# A nanobody interface with a Planctomycetota RraB-domain protein

The starting design is a 112-residue nanobody for which the model finds no reliable way of sitting on its target, a regulator of ribonuclease activity B domain-containing protein from Planctomycetota. All structures here are computed, and every change in binding is a prediction rather than a measurement.

Target sequence: MQFPSDENGDVLRSMFESGMDLTAAYDIDFEHIFPDLQSAERMCERTAPLGHHPELRELNEPDYTRQGFYYEVRVCVRIVPTHADITRLEQELGHLAESCGGQADGWGVLQD

Starting nanobody: EVQLVESGGGLVQAGGSLRLSCVASGITIGNFYMAWYRQPPGNERDWVATISRSITSYADSVKGRFTVSRDNAKNTLYLQMNSLEPEDTATYYCWDRSTSIWGQGTLVTVSS

Backbone model:
């Protein structure tokens, strides 16, 4: 199986080489960081109707708080992790986070 | 099971260099928030460096000497440590924020 030569392609290749079946669906976590509670709550309000599971939590790590980020919204989506769908969803949720005053901060998945 | 395994520690003379590795299994680290911490003998665990999709940051005491990076294809986090000083002597741990899992640590001893 071949993967594009970008960050998402590298992550997917690592998943494949560790033995994951990339034709199966997984719960993929997309993370987003926000400067205040209201911004994070807006993200949750806008993602829940899309059928996603947003989870809000407080950030206490000094490197986040030094840069003005105090809240995280993790959006869990169950999908087959193709490069195209992961990249599209990351961009869509990232743009949504930006419209709420935050930004994307990565994605990943627990292996079964 | 999720595991983080650090390696690359050892004894080095002041001014020397070491590269630490943290290999993850049971989780694809992707571009999630990960960090290096260190615990000097008889002291608390201190933050050293962070990498995520959005940020790369360093404690003031290591800026310009240490570089955090990752290789997503190898599911591995790195810490390149240059211009080592006796004050860098510590057990170094990698940490994954999404699971709150710590590695077992790798000892770095810097002799004068």
């Amino acid at each position: 199986m071949q993967f594009p030569s970008d960050e998402n392609g590298d992550v997917l290749r690592s998943m494949f080489e560790s033995g994951m079946d990339l034709t199966a669906a997984y719960d993929i976590d997309f993370e987003h960081i926000f400067p205040d509670l209201q911004s994070a709550e807006r993200m949750c309000e806008r993602t829940a109707p899309l059928g996603h599971h947003p989870e809000l939590r407080e950030l206490n790590e000094p490197d986040y708080t030094r840069q003005g980020f105090y809240y995280e919204v993790r959006v869990c989506v169950r999908i087959v992790p193709t490069h195209a769908d992961i990249t599209r969803l990351e961009q869509e949720l990232g743009h949504l986070a930006e419209s709420c005053g935050g930004q994307a901060d990565g994605w990943g998945v627990l292996q079964d | 099971e999720v595991q983080l395994v650090e390696s690359g520690g050892g004894l080095v003379q002041a001014g020397g260099s070491l590269r630490l590795s943290c290999v993850a299994s049971g989780i694809t680290i992707g571009n999630f928030y990960m960090a290096w911490y260190r615990q000097p003998p008889g002291n608390e665990r201190d933050w050293v460096a962070t990498i995520s999709r959005s940020i790369t940051s360093y404690a003031d005491s290591v800026k310009g000497r240490f570089t955090v990076s990752r290789d997503n294809a190898k599911n591995t986090l790195y810490l390149q440590m240059n211009s080592l000083e006796p004050e860098d002597t510590a057990t170094y741990y990698c940490w994954d924020r999404s699971t709150s899992i710590w590695g077992q640590g790798t000892l770095v001893t810097v002799s004068s």

Residues are numbered sequentially along each chain, not by an antibody scheme. Mutations are always in the nanobody, and each mutant is compared with the parent, the best design up to that point.

## The three binding loops

G30A/S52E changes Gly30 in CDR1 and Ser52 in CDR2, neither of which has a defined partner in the unsettled parent. The mutant comes out behind in the prediction. Its own placement is also uncertain, so contacts offer no explanation.

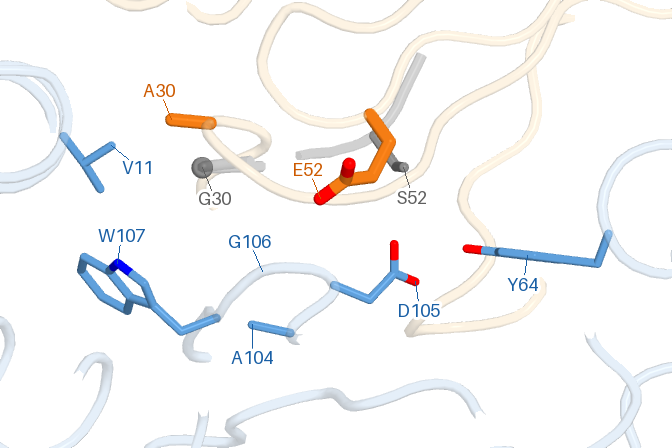
G30A/S52E near target Val11, Asp105 and Trp107, with old side chains gray, new ones orange and target residues blue. Here and below, any dashes link polar atoms that lie close in one sampled model; the text goes by what most predictions agree on, which may be fewer bonds.

F32N/S52G removes an aromatic ring from CDR1 and a hydroxyl from CDR2, again with no known contacts. It is predicted to be damaging, and the complex remains unresolved.

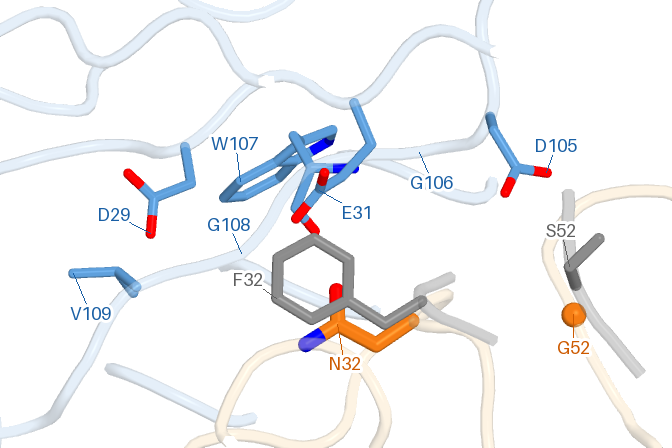
F32N/S52G near target Asp29, Glu31, Asp105 and Trp107.

N31L/S52D makes Asn31 hydrophobic and Ser52 acidic in the same unplaced parent. This pair falls behind in the prediction, with no dependable structure to show why.

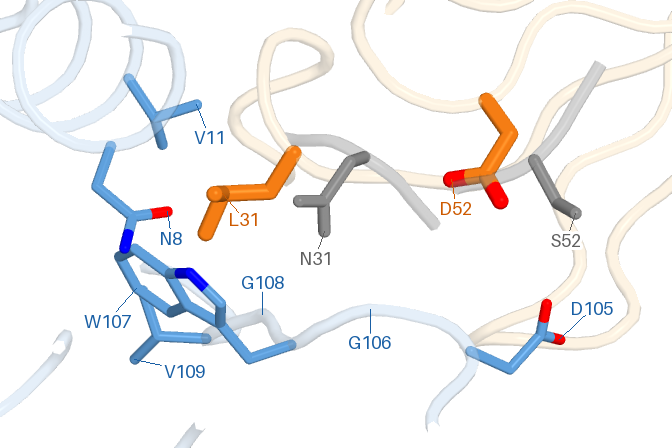
N31L/S52D near target Val11, Asp105 and Trp107.

I55F/S98R alters Ile55 in CDR2 and Ser98 in CDR3, whose partners are likewise undefined. The mutant comes out ahead in the prediction and becomes the parent. A definite binding mode appears, with Phe55 against target Asp63, Tyr64 and Gln67, and Arg98 grazing target Arg74. The ring may anchor CDR2 on this helical patch, and added positive charge may suit an acidic target, but the two effects cannot be separated.

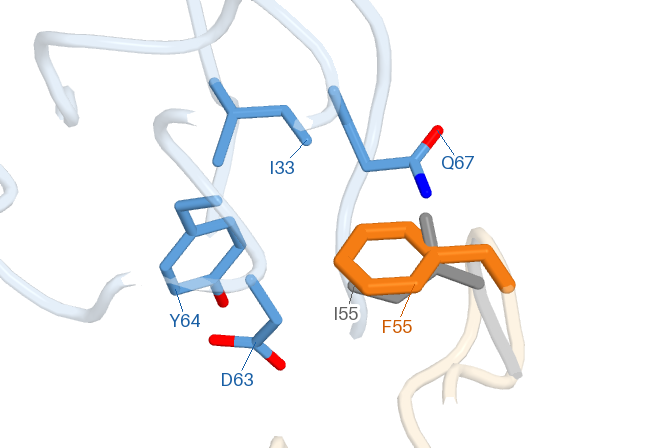
I55F beside target Ile33, Asp63, Tyr64 and Gln67.

## Around the target's Asp105–Gln111 segment

N31L is next made alone. Asn31 rests on target Glu7 and Gly106 and hydrogen-bonds to the backbone of Trp107. The mutation is predicted to be advantageous and is carried forward. Leu31 lies against target Glu7, Val11 and Trp107, with a main-chain hydrogen bond to Trp107. Leucine probably covers the nonpolar valine and tryptophan better, while the backbone meets the polar requirement. Its earlier setback came in a different parent and alongside S52D.

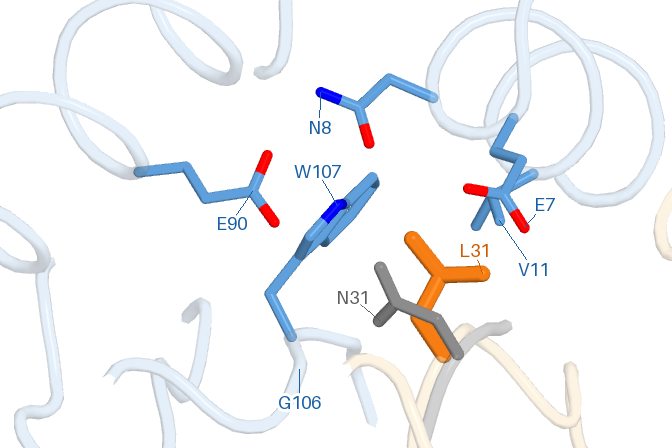
N31L among target Glu7, Val11, Gly106 and Trp107.

F32Y/R98V changes Phe32, which covers target Asp29, Glu31, Trp107 and Gly108, and Arg98, now resting on target Leu110. The prediction puts it behind the parent. Tyr32 keeps the ring's contacts and adds hydrogen bonding to the target backbone at Gly108 and Val109, and Val98 still meets Leu110. However, nanobody Arg97 loses its salt bridge to target Glu61. Weaker charge pairing may outweigh the new bonding, though either mutation could be responsible.

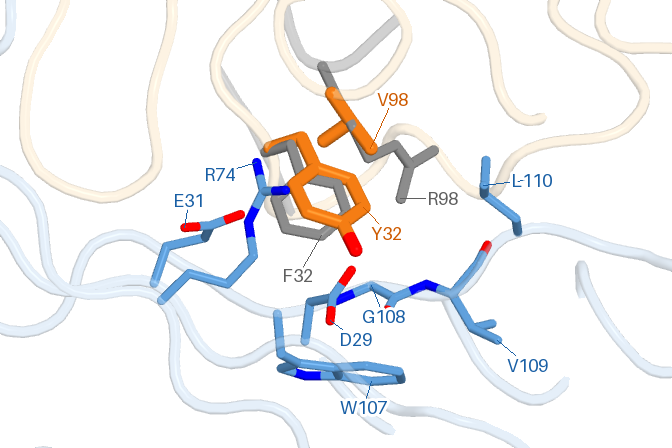
F32Y/R98V near target Asp29, Glu31, Gly108 and Leu110.

S52M replaces a serine that hydrogen-bonds to target Asp105, and is predicted to be damaging. Met52 reaches target Tyr64 instead, nanobody Ser54 also loses its bonds to Asp105, and nanobody Phe55 trades target Tyr64 for Phe69. A small hydroxyl-bearing residue seems to hold this loop against the aspartate, consistent with the earlier losses involving glutamate, glycine and aspartate here.

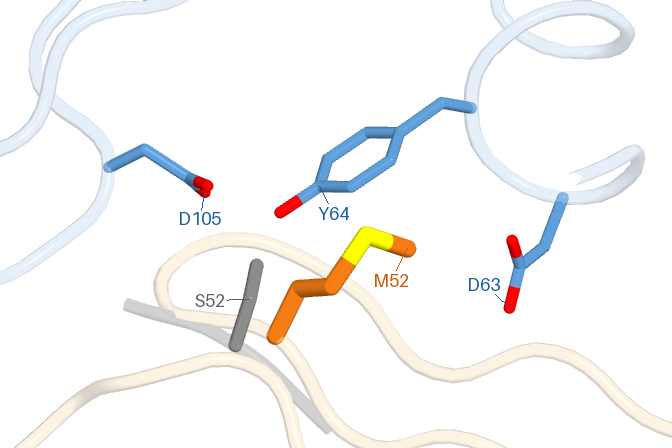
S52M near target Asp63, Tyr64 and Asp105.

## CDR1 and the target's Glu61–Tyr64 patch

In I27L/Y33F, the original Ile27 touches target Leu110, while Tyr33 lies on target Glu61, Asp63 and Tyr64 and hydrogen-bonds to Asp63. The mutant comes out behind in the prediction. Leu27 only skims target Val109, Leu110 and Gln111, and Phe33 retains the packing without the hydrogen bond. Either change could account for the loss.

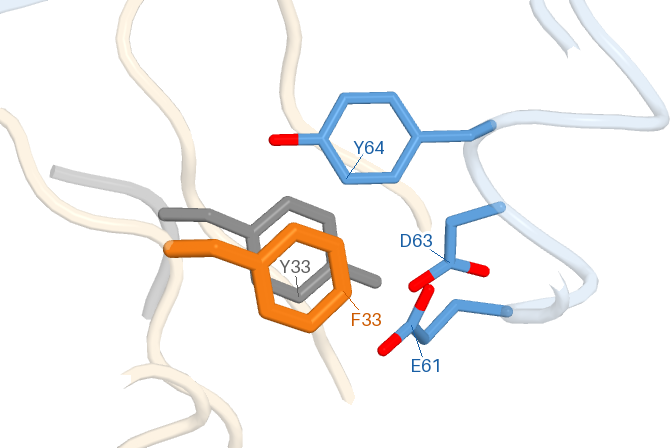
Y33F against target Glu61, Asp63 and Tyr64.

F32N/W95N removes both Phe32, on the target patch around Trp107, and Trp95, in light contact with target Glu61. The result is predicted to be damaging. Asn32 only brushes target Glu31, Asp105 and Trp107, and Asn95 finds no stable partner. Nanobody Arg97 gains a salt bridge to target Glu31, which apparently cannot repay the lost aromatic surface.

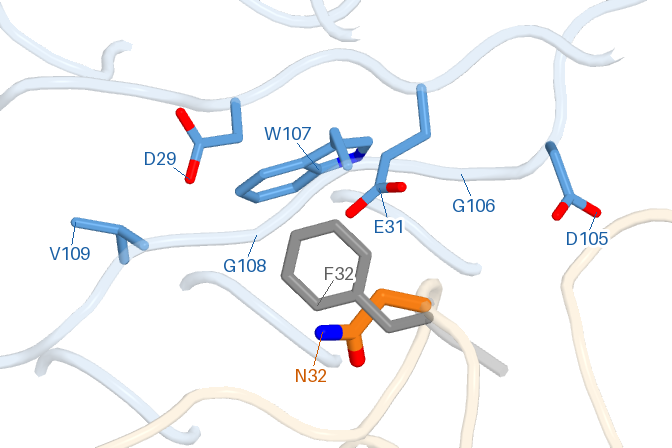
F32N near target Glu31, Asp105 and Trp107.

I27L/T50S changes Ile27, on target Leu110, and Thr50, which touches and hydrogen-bonds to target Asp63. It comes out ahead in the prediction, and both mutations enter the parent. Leu27 makes slight contact with target Leu110 and Gln111, and Ser50 keeps the bond to Asp63. Nanobody Ser57 now meets that aspartate too, and the backbone of nanobody Tyr58 bonds to target Arg66. Losing a methyl group may let CDR2 settle closer, although neither mutation is tested alone.

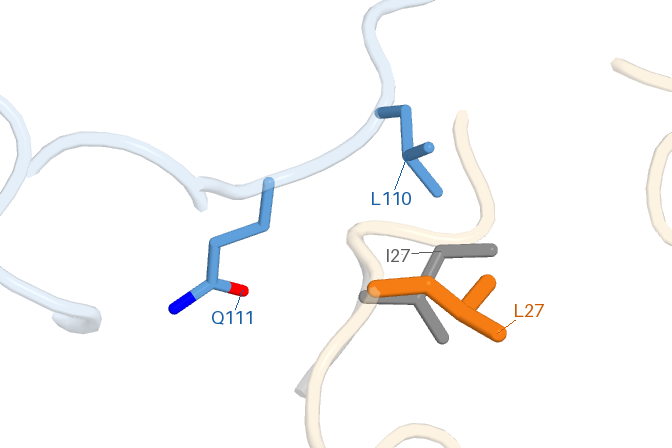
I27L beside target Leu110 and Gln111.

F32H/S57Y replaces Phe32, still over target Trp107 and its neighbours, and Ser57, against target Asp63. This mutant falls far behind in the prediction. His32 makes only glancing contacts. Tyr57 still meets Asp63, but nanobody Ser54 lets go of target Asp105 and nanobody Phe55 leaves target Tyr64. A more polar ring at 32 and extra bulk at 57 are both plausible causes.

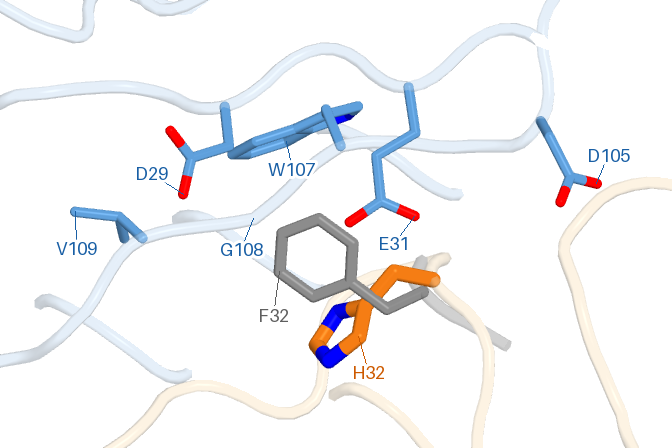
F32H near target Glu31, Asp105, Trp107 and Gly108.

Y33F, made alone, removes only the hydroxyl of Tyr33, which bonds to target Asp63 while the ring lies on Glu61, Asp63 and Tyr64. It is predicted to be damaging. Phe33 stays on Asp63 and Tyr64 without the hydrogen bond, and nanobody Tyr58 loses its link to target Arg66. A purely nonpolar ring appears ill suited to this acidic patch.

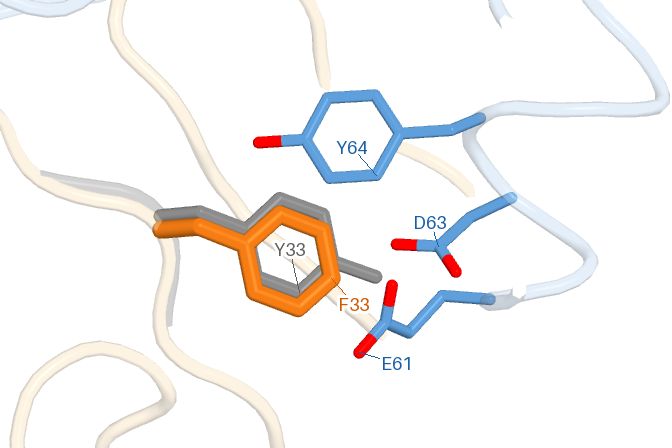
Y33F beside target Glu61, Asp63 and Tyr64.

Y33S takes the ring away from the same tyrosine and its target partners, leaving a much shorter hydroxyl-bearing side chain. The mutation is predicted to be strongly advantageous and joins the parent. Ser33 touches and hydrogen-bonds to target Tyr64. The rest of CDR1 rearranges: Leu27 forms a main-chain bond with target Gln111, Thr28 moves from target Met15 to Leu110, and Ile29 reaches target Ser14. Framework Asn72 gives up target Asp10 and Ser14. Taken with Y33F, this suggests that a hydroxyl helps here and that the ring hinders the seating of the loop.

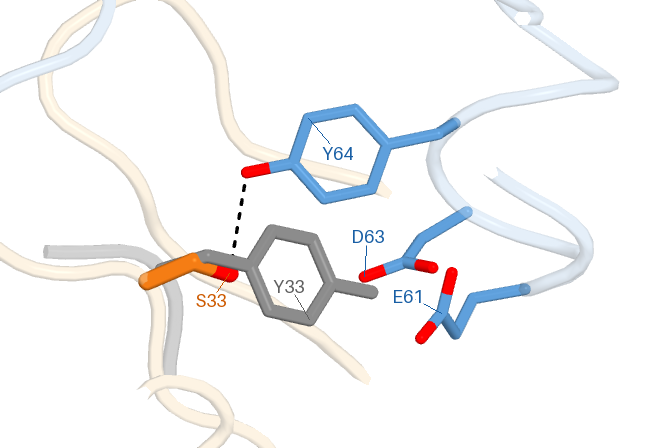
Y33S near target Glu61, Asp63 and Tyr64.

## Loop contacts across the target's strands and helices

F32R puts a positive charge in place of Phe32, which now spans target Asp29, Glu31, Trp107, Gly108 and Val109. The mutant comes out far behind in the prediction. Arg32 forms no salt bridge with the nearby acids and merely skims target Trp107 through Leu110, while CDR1 loses its links to target Ser14 and Gln111. The site seems to need a flat, nonpolar ring more than a complementary charge, in keeping with the losses involving asparagine, histidine and even tyrosine.

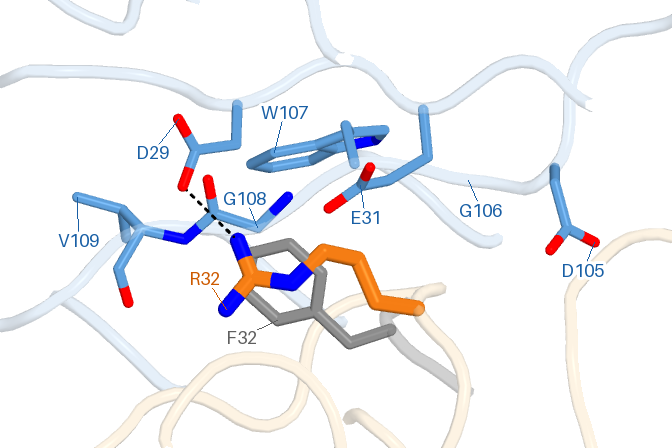
F32R near target Asp29, Glu31, Trp107 and Val109.

G30A/T99S alters two lightly engaged residues, Gly30 near target Val11, Trp107 and Gly108, and Thr99 near target Leu110. It is predicted to be severely damaging. Ala30 has no steady partner, whereas Ser99 still grazes Leu110. The main-chain bonds from nanobody Leu27 to target Gln111 and from nanobody Ile29 to target Val109 disappear. Glycine may permit a loop shape that alanine resists, but T99S could also contribute.

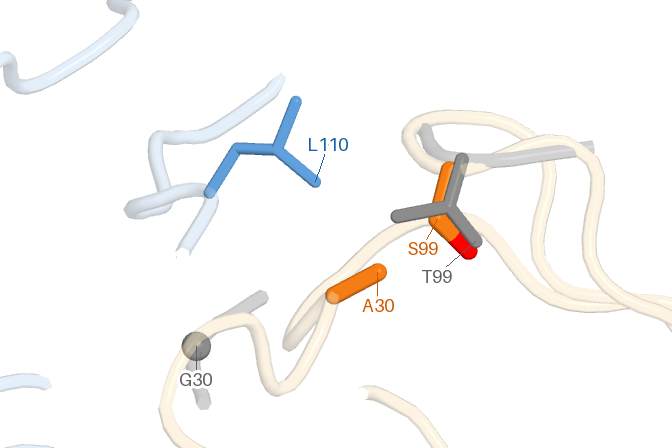
G30A/T99S with target Leu110, the old binder laid onto the new pose.

F55L/R97H replaces Phe55, on target Asp63, Tyr64 and Gln67, and Arg97, which touches target Tyr64 and forms a salt bridge with Glu72. The prediction places it far behind. Leu55 shifts from Asp63 toward target Phe69, and His97 hydrogen-bonds to target Arg57, Glu61 and Glu72 without the salt bridge. Nanobody Leu31 also loses its packing on target Trp107. The new hydrogen bonds probably cannot compensate for a lost ring and charge together.

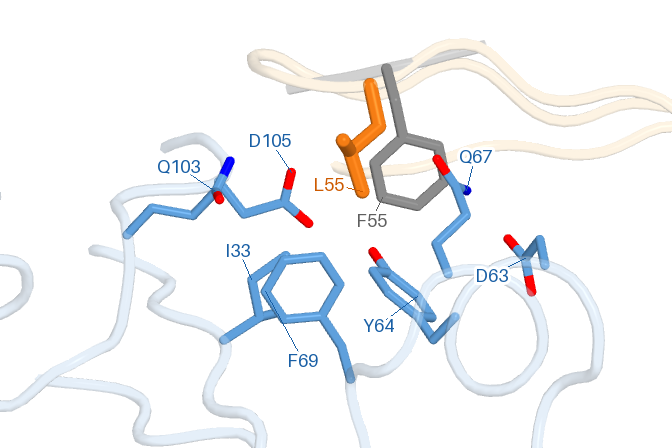
F55L among target Asp63, Tyr64, Gln67 and Phe69.

G26Y/L31W enlarges Gly26, which just reaches target Gln111, and Leu31, set against target Glu7, Val11 and Trp107. The pair is predicted to be damaging. Tyr26 finds target Ser18. Trp31 keeps the main-chain bond to Trp107 but packs against Glu7 and Gly106, leaving Val11. Hydrogen bonds from nanobody Arg53 and Asn72 to target Asn8 and Glu7, respectively, are lost, suggesting that the added bulk crowds this helix.

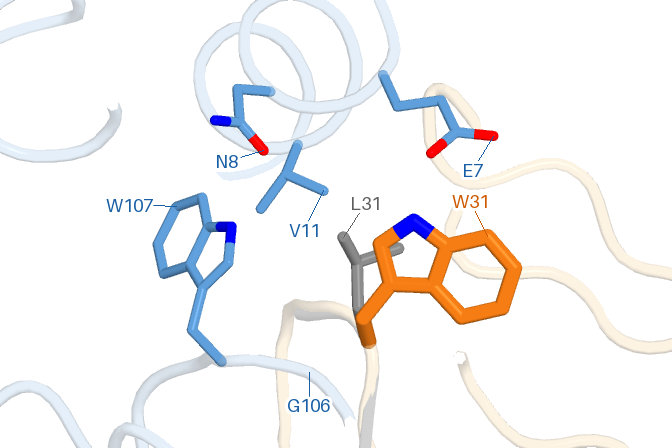
L31W near target Glu7, Asn8, Val11 and Trp107.

R53L removes an arginine that forms salt bridges with target Glu7 and Glu90, hydrogen-bonds to Asn8 and lies over Asp105 and Gly106. It comes out far behind in the prediction. Leu53 still packs on target Ala104 through Gly106, but the polar links vanish, and nanobody Leu27 and Ile29 lose contacts as well. Arginine's charge and reach likely secure the nanobody between these acidic residues.

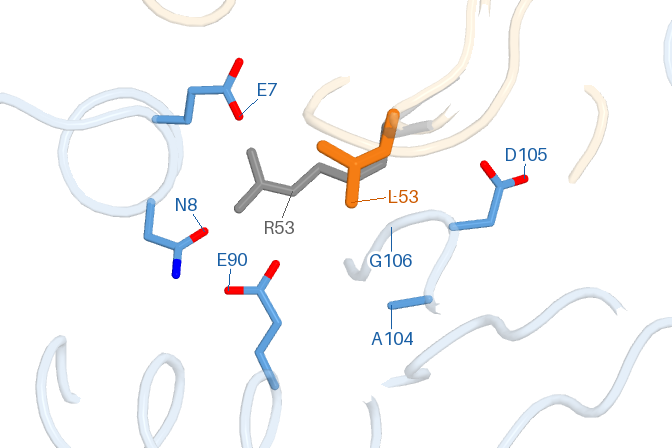
R53L near target Glu7, Asn8, Glu90 and Asp105.

## The interface as a whole

The best design carries I27L/N31L/Y33S/T50S/I55F/S98R. It comes out far ahead of the start in the prediction and has a confidently modelled interface.

Final nanobody: EVQLVESGGGLVQAGGSLRLSCVASGLTIGLFSMAWYRQPPGNERDWVASISRSFTSYADSVKGRFTVSRDNAKNTLYLQMNSLEPEDTATYYCWDRRTSIWGQGTLVTVSS

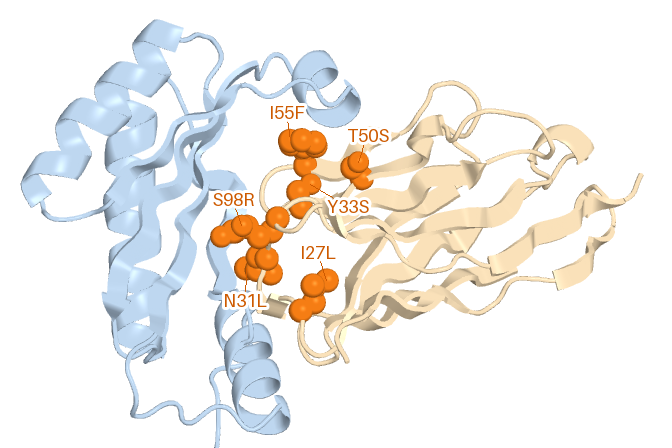
The final complex, with the target pale blue, the nanobody pale orange and side chains that differ from the start shown as orange spheres.

The predictions favor a CDR1 that makes main-chain bonds with target Trp107, Val109 and Gln111. Its side chains do best with a medium-sized hydrophobe at 31 against target Val11, phenylalanine at 32 over target Trp107, and a small hydroxyl at 33 facing target Tyr64. Keeping glycine at 30 appears prudent.

In CDR2, they favor serines at 52 and 54 for target Asp105 and arginine at 53 for target Glu7 and Glu90. Serine at 50 and phenylalanine at 55 suit the target's Asp63–Gln67 patch, on the evidence of paired mutations only. With the same caveat, CDR3 benefits from arginines at 97 and 98, which pair with target Glu72 and Asp29, although Arg98 also lies near the like charge of target Arg74.

The predictions argue against polar replacements at 32, a ring at 33, replacing Ser52 and neutralizing Arg53, and more tentatively against extra bulk at 26, 31 or 57. Across this surface, a new local contact seldom appears to compensate for unseating a neighbouring loop.